The target is an MmcQ/YjbR family DNA-binding protein, or possibly one domain of it. The site combines a set of strands with neighbouring helical segments and a short loop, and the binder is a 119-residue nanobody. Every structure and outcome here is computed by prediction, and none is measured in an assay.

Target sequence: MADDVDAIFQRLKRLTAEAGLPDVEESTSYGNPALKVGGKSFVAVKNAETIVISISLDDKEHLLEMAPDVYFQTDHYVGWPHLPVRAAVIGDEELRLRLIGAWLFRAPKKLAAGFKDQARS

Starting nanobody: ELQLVESGGGLVQAGGSLTVSCAASGFTLSSYQMGWSRQAPGKERELVAAIFTSGRTYYADTVKGRFTISRDNAKNTLYLQMNSLKPEDTAMYYCAKRVLDDGWPKDYWGQGTQVTVSG

Computed backbone of the complex, before any changes:
Amino acid sequence: MADDVDAIFQRLKRLTAEAGLPDVEESTSYGNPALKVGGKSFVAVKNAETIVISISLDDKEHLLEMAPDVYFQTDHYVGWPHLPVRAAVIGDEELRLRLIGAWLFRAPKKLAAGFKDQARS
Amino acid sequence: ELQLVESGGGLVQAGGSLTVSCAASGFTLSSYQMGWSRQAPGKERELVAAIFTSGRTYYADTVKGRFTISRDNAKNTLYLQMNSLKPEDTAMYYCAKRVLDDGWPKDYWGQGTQVTVSG
């Protein structure tokens, strides 16, 4: 059961902790495990195959074009700043980068600025 | 009292054209992503076209080049112009108000209008 929902969620929690992302809260979003910052979900586990990250529409369009084996779109997400990710395909290094980006996309401005300052020290 | 009322469906010959309309009330249509979805018997609902608040559009590959979504903000009405219709386009067509609820996508649909394309 390598990529079941719980295993994927534990992977997300580990990677956010390794990235040093502050103020990450565990929650649910429509019954799915999710991580939030400032009361907003930045990533969730949709099912045993799919992670959904928050992302700008421009970056989403870029990733869909450049890496369709990893990133995809269903009708539900057309036009929204959410991007499905194939959990079994994306590696930890790339997923960590996406989690940092998703957190920054949702985080309050002061919190995001503080994280960036700490990362340079 | 949000309402979406589709109209303009009917029977049309293959190769023909049809425009369906959606009158919106209780909200300003241009403030939201709007879309047309369709559902044929035994199939899942499919988003065929969307118009974003910016005015940019999306079309499913199966209808691209044949269908045109538009809106008339003064009339608060959404349109789908369907050209070169095929029997495979036979479906109930639903107008959709597409929103984010707690940061996640959620759709509200009308009751639909039936489009039947005879071959």

Numbering is sequential along each chain and follows no antibody scheme. At the start, much of the interface centres on the target's stretch from D75 to W80. The nanobody meets it with Q33 in CDR1, L47 in the framework, F52 and Y58 in CDR2, and R98, L100 and P105 in CDR3. The middle of CDR3, from D101 to W104, extends to target residues including S29, Y30, K36 and H82. Each round makes one change to the baseline, meaning the best design so far, and is judged against it.

Round 1 makes the change Y58->M in CDR2, where the tyrosine rests against the target's V78. As a result, a great deal of predicted affinity is lost. The variant has no reliable docked structure, so its contacts cannot be read. A flexible methionine may be a poor substitute for the flat, rigid face of the ring.

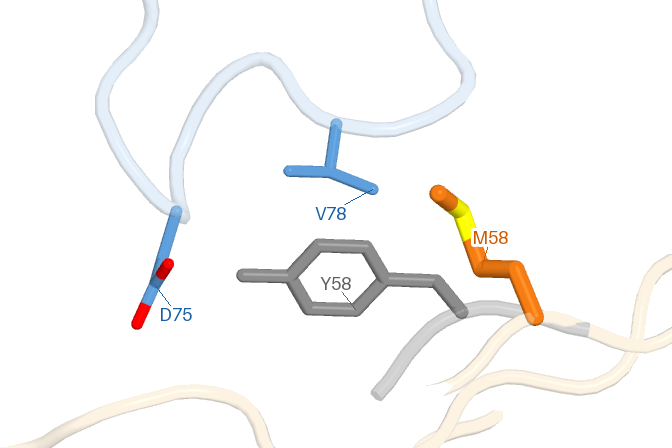
Y58->M beside target D75 and V78, with the old side chain in gray, the new one in orange and target residues in blue. Each close-up shows one of several predicted models, with close polar atoms joined by dashes; the text follows the consensus of the predictions, so the two can differ.

Round 2 tries R98->K in CDR3, where the arginine hydrogen-bonds to the target backbone at D75 and V78. The prediction places this change below the baseline, and how the variant sits on the target is uncertain. Lysine keeps the positive charge, which suggests that arginine's reach and its several hydrogen-bond donors matter too.

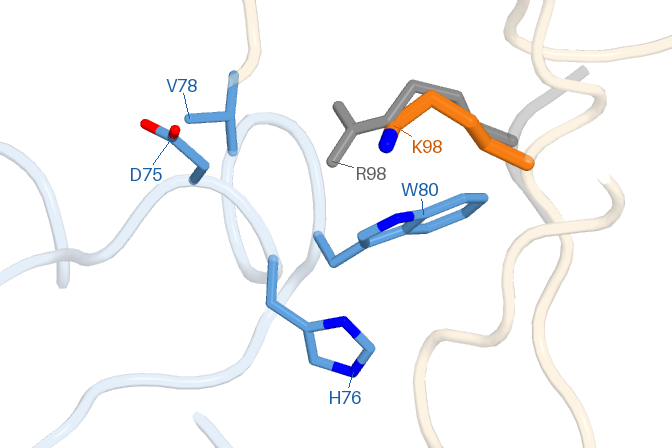
R98->K with target D75, H76, V78 and W80.

Round 3 replaces the same backbone-binding arginine with a hydrophobic residue, R98->L. Binding is expected to fall sharply relative to the baseline. Again no dependable pose emerges. Leucine offers neither charge nor side-chain donors, which may be why it fares worse than lysine.

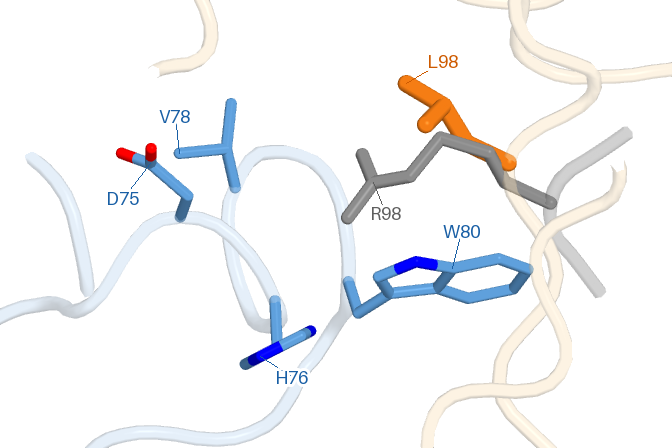
R98->L with target D75, H76, V78 and W80.

Round 4 makes L100->I in CDR3, where the leucine lies against the target's W80. Predicted affinity is gained, and I100 enters the baseline. The isoleucine touches target Y77 and H82 as well as W80, and the binder's D102 gains hydrogen bonds to target S29 and S41. Some contacts go: binder G103 with target H82, W104 with A44, and P105 with W80. Moving the branch point nearer the backbone probably settles the loop into a better overall fit.

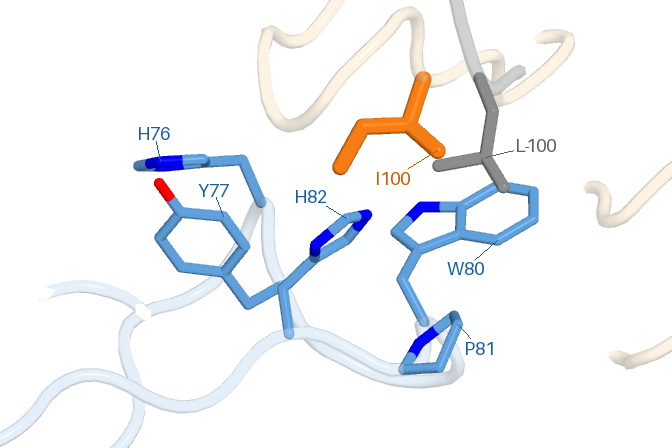
L100->I among target H76, Y77, W80, P81 and H82.

Round 5 tests D102->H in CDR3, where the aspartate now hydrogen-bonds to the target's S29 and S41. The variant is computed to rank far below the baseline. Histidine keeps no consistent contact with the target, likely because its bulkier, largely neutral ring cannot reproduce the bonds of a compact carboxylate.

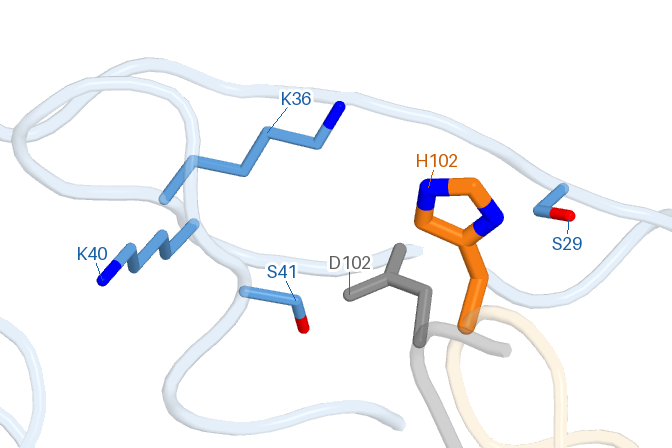
D102->H near target S29, K36, K40 and S41.

Round 6 makes F52->I in CDR2, where the phenylalanine covers the target's V78 and G79. Binding is expected to increase, and I52 is carried forward. The isoleucine touches only G79, but the binder's R56 now forms salt bridges with target D58 and E61, and its Y58 also reaches G79. Hydrogen bonds from binder Q33 and D102 to the target backbone at V78 and S41, respectively, are lost. The benefit seems indirect, with a smaller side chain letting the rest of CDR2 approach the acidic helix.

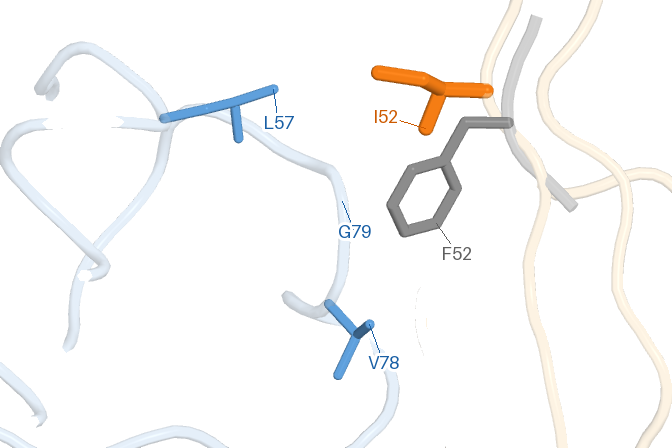
F52->I beside target L57, V78 and G79.

Round 7 tries I100->V, shortening the side chain that contacts the target's Y77, W80 and H82. The change costs predicted affinity. Valine retains only the W80 contact, so branching near the backbone appears insufficient without isoleucine's extra carbon.

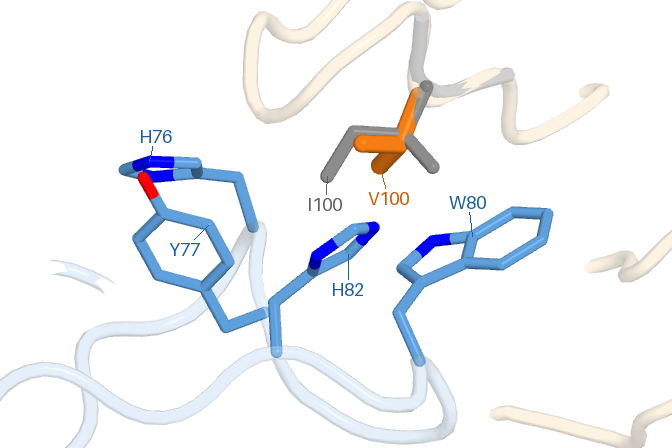
I100->V with target H76, Y77, W80 and H82.

Round 8 makes G103->I in CDR3, where the glycine only grazes the target's K46, H76, Y77 and H82. The prediction places it far above the baseline, and I103 is kept. The new side chain nestles against target S41, V43, A44, V52 and H82, while its backbone hydrogen-bonds to Y77. The binder's R98 adds a bond to the backbone of target H76 and its D102 engages S41 more fully, though I100 loses touch with Y77. Isoleucine probably fills a largely hydrophobic hollow on the strands that glycine leaves empty.

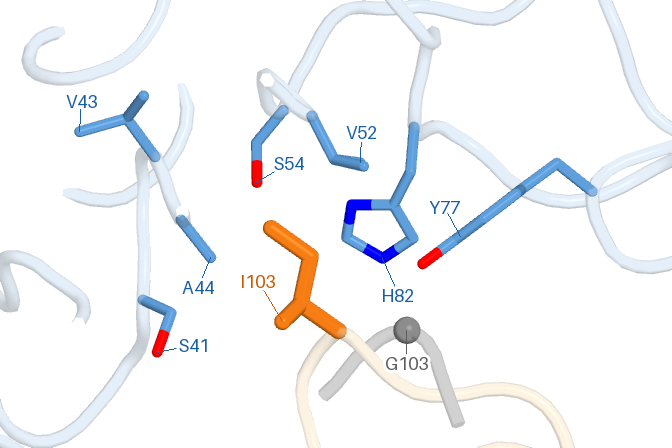
G103->I among target S41, V43, A44, V52, S54, Y77 and H82.

Round 9 tests I103->D, putting a charge where isoleucine meets the target's S41, V43, A44, V52 and H82. Binding is expected to decrease greatly. The aspartate hydrogen-bonds to target S29 and still touches H82, but the rest of that packing disappears, along with the bond from binder R98 to target H76. A carboxylate is costly to strip of water, and this mostly nonpolar patch likely offers little in return.

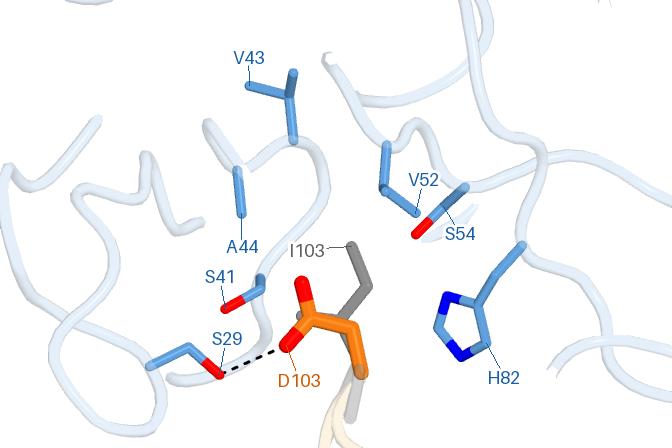
I103->D among target S29, S41, V43, A44, V52, S54 and H82.

Round 10 tries D102->T. In the current baseline the aspartate sits against the target's S41, bonds to both its side chain and its backbone, and makes a main-chain hydrogen bond to H82. Much predicted affinity is lost as a result. Threonine only brushes S41 and H82, and the neighbouring binder residue I103 comes away from target S41 and V43. The aspartate may therefore help hold its neighbour in place, a role that new contacts from binder Q33 and I100 do not seem to replace.

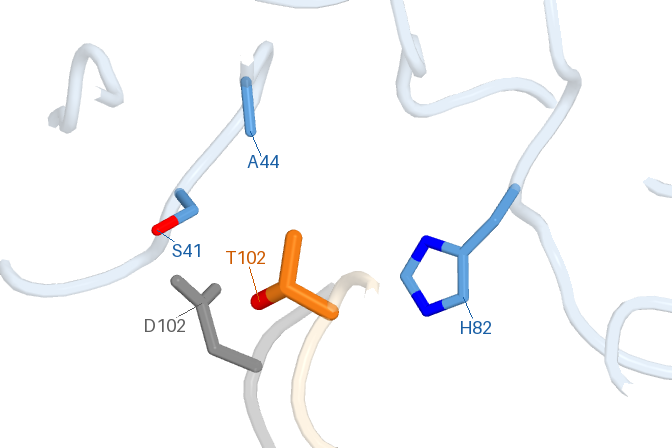
D102->T near target S41, A44 and H82, with the old binder laid onto the new pose.

Round 11 makes P105->V in CDR3, where the proline is tucked against the target's H76, Y77 and W80. The computed ranking puts it far below the baseline. Valine touches the same residues and adds a backbone hydrogen bond to H76, but binder I103 loses target V43 and binder W104 loses target K46. The local contacts do not explain so large a drop; proline's restraint on the loop may be what is missing.

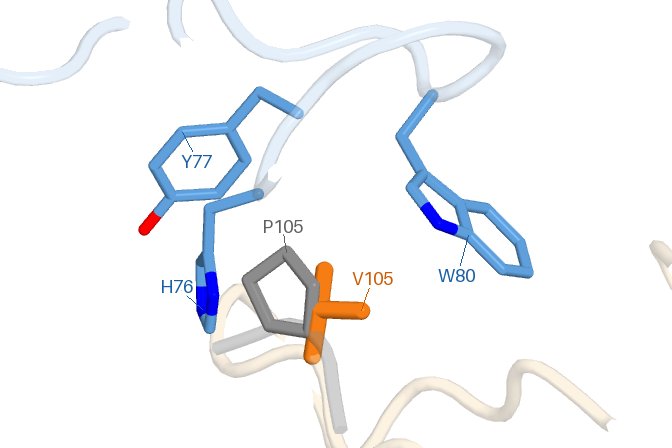
P105->V against target H76, Y77 and W80.

Round 12 tests P105->T, offering a polar side chain to the same aromatic cluster. Binding is expected to be much weaker than in the baseline. Threonine keeps target Y77 and W80 but not H76, which also loses its bond from binder R98, while binder W104 picks up target S29. These shifts would fit a loop that rearranges once the proline ring is gone.

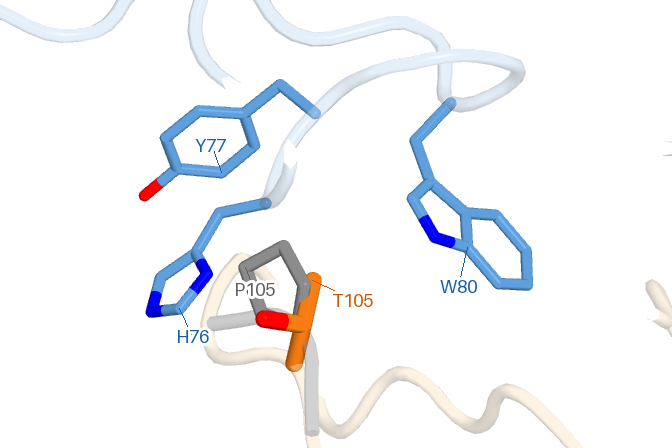
P105->T against target H76, Y77 and W80.

Round 13 tries I100->F, at a point where the isoleucine contacts just the target's W80. The result is a large loss of predicted affinity. Phenylalanine itself touches more of the target, namely H76, Y77, W80 and H82. However, binder P105 loses Y77 and W80, and binder I103 loses its backbone bond to Y77. The ring apparently wins its contacts by displacing its neighbours.

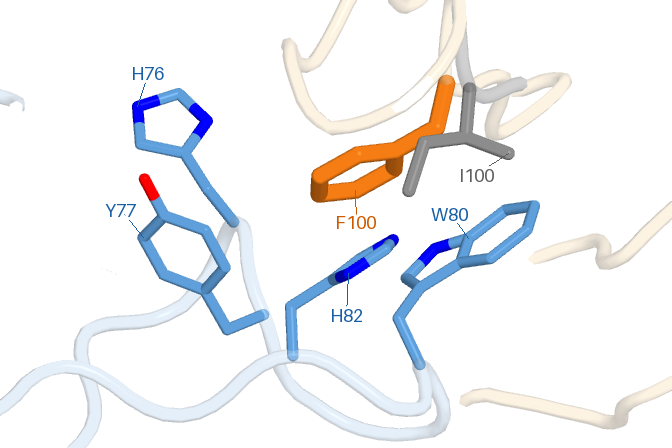
I100->F with target H76, Y77, W80 and H82.

Round 14 makes I100->W, placing a still larger ring where isoleucine meets the target's W80. The prediction ranks it far below the baseline. Tryptophan lies against target Y77, W80 and H82, and binder D102 and I103 gain contacts with target S29. Meanwhile D102 gives up part of its hold on S41, and R98 its bond to H76. As with phenylalanine, excess bulk probably pushes CDR3 out of position.

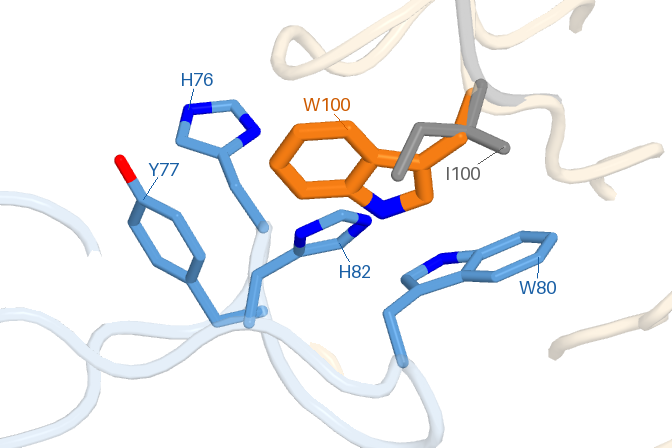
I100->W with target H76, Y77, W80 and H82.

Round 15 tests P105->G, removing the ring that rests on the target's H76, Y77 and W80. Binding is expected to drop steeply. Glycine makes only a backbone hydrogen bond to H76. It loses the packing and presumably loosens the loop, which agrees with the valine and threonine results in pointing to a need for proline's fixed shape.

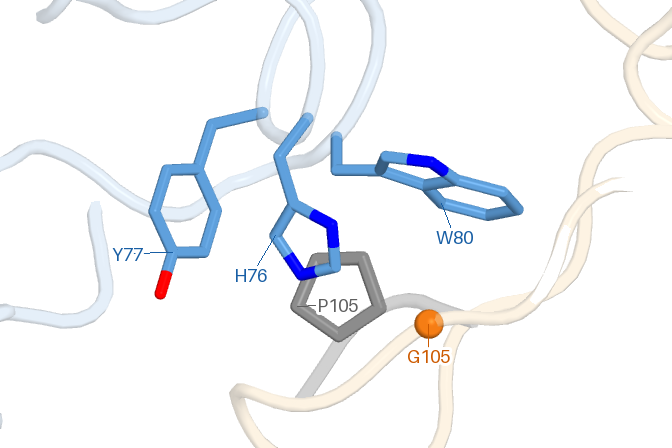
P105->G beside target H76, Y77 and W80.

Round 16 tries D102->E, lengthening the acid that bonds to the target's S41 and, through its backbone, to H82. Predicted affinity falls by a wide margin. Glutamate retains hydrogen bonds to the S41 side chain and to H82, but misses the S41 backbone. Binder I103 loses target S41 and V43, and binder W104 loses A44. With the charge unchanged, the likely cause is that the extra carbon upsets the spacing between loop and strand.

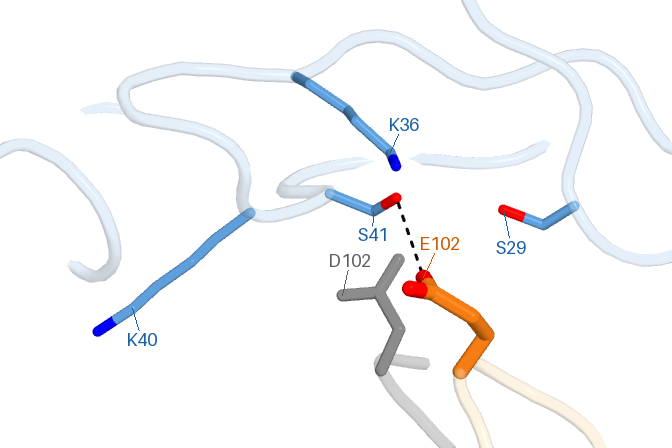
D102->E near target S29, K36, K40 and S41.

Round 17 makes Q33->D in CDR1, where the glutamine leans on the target's W80. The variant is computed to fall far below the baseline, and its placement on the target is too uncertain to interpret. One possibility is that a negative charge is poorly tolerated beside the tryptophan and the backbone carbonyls of that loop.

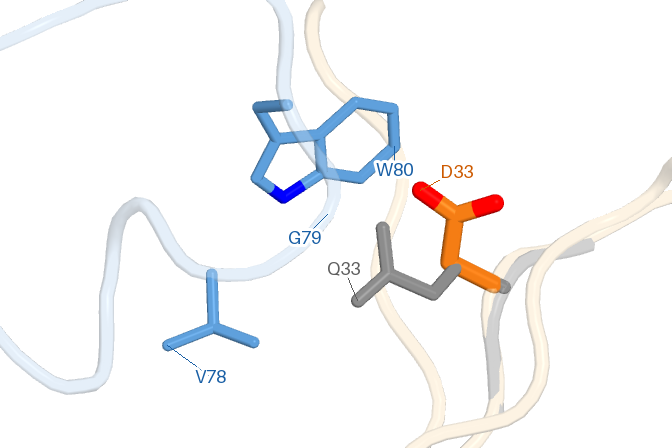
Q33->D near target V78, G79 and W80, with the variant laid onto the earlier design's pose.

Round 18 tests V99->D in CDR3, where the valine has only glancing contact with the target's W80. Binding is expected to decrease relative to the baseline. Aspartate is just as peripheral, but binder R98 loses its bond to target H76 and binder P105 loses W80. Valine may help shape the loop even though it contributes little direct contact.

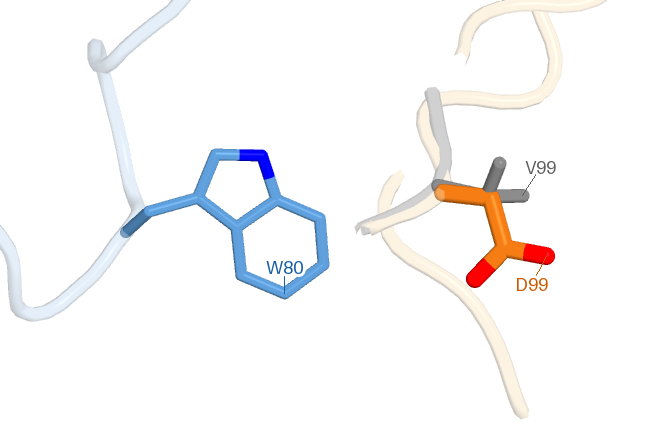
V99->D beside target W80.

Round 19 tries Q33->N, shortening the amide that touches the target's W80. Predicted affinity is neither clearly gained nor lost, so the baseline keeps Q33. Asparagine preserves the W80 contact. Since it is close to aspartate in size, the pair of results suggests that charge matters more than length here.

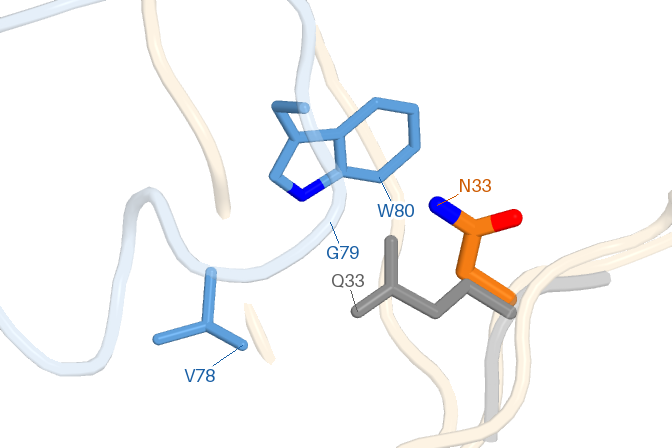
Q33->N near target V78, G79 and W80.

The best design is the one reached in round 8. It carries F52->I, L100->I and G103->I, and is predicted to bind far better than the starting nanobody, with a confidently modelled interface.

Final nanobody: ELQLVESGGGLVQAGGSLTVSCAASGFTLSSYQMGWSRQAPGKERELVAAIITSGRTYYADTVKGRFTISRDNAKNTLYLQMNSLKPEDTAMYYCAKRVIDDIWPKDYWGQGTQVTVSG

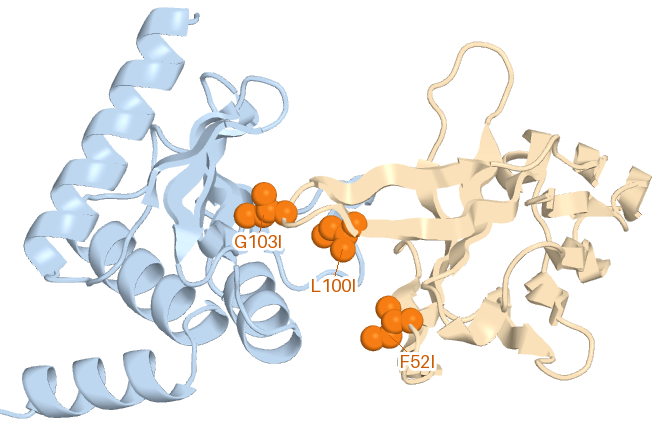
The whole final complex, with the target in pale blue, the binder in pale orange and the side chains that differ from the start as orange spheres.

The predictions favor a binder that grips the target's D75 to W80 stretch while filling the adjacent strand surface, mainly through CDR3. At binder position 103 they favor a hydrophobic side chain, with isoleucine against target S41, V43, A44, V52 and H82 giving the largest predicted gain. Around it they favor aspartate at 102 for its close bonding to target S41, arginine at 98 for the backbone of target D75, H76 and V78, and proline at 105 against target H76, Y77 and W80. Position 100 does best with isoleucine, ahead of leucine, the shorter valine and the large aromatics.

Outside CDR3, the predictions favor tyrosine at binder position 58, a neutral amide at 33, and isoleucine at 52, which comes with salt bridges from binder R56 to target D58 and E61. The binder's L47, R56 and W104 all take part in the modelled interface, but no round tests them directly.

The changes to avoid, on these predictions, are aspartate at binder positions 33, 99 or 103, aromatic bulk at 100, and the replacement of R98, D102 or P105, even by a close relative such as lysine at 98 or glutamate at 102. Extra contacts at one position are a poor guide on this target, and the predictions favor side chains that fit while leaving the rest of CDR3 well seated.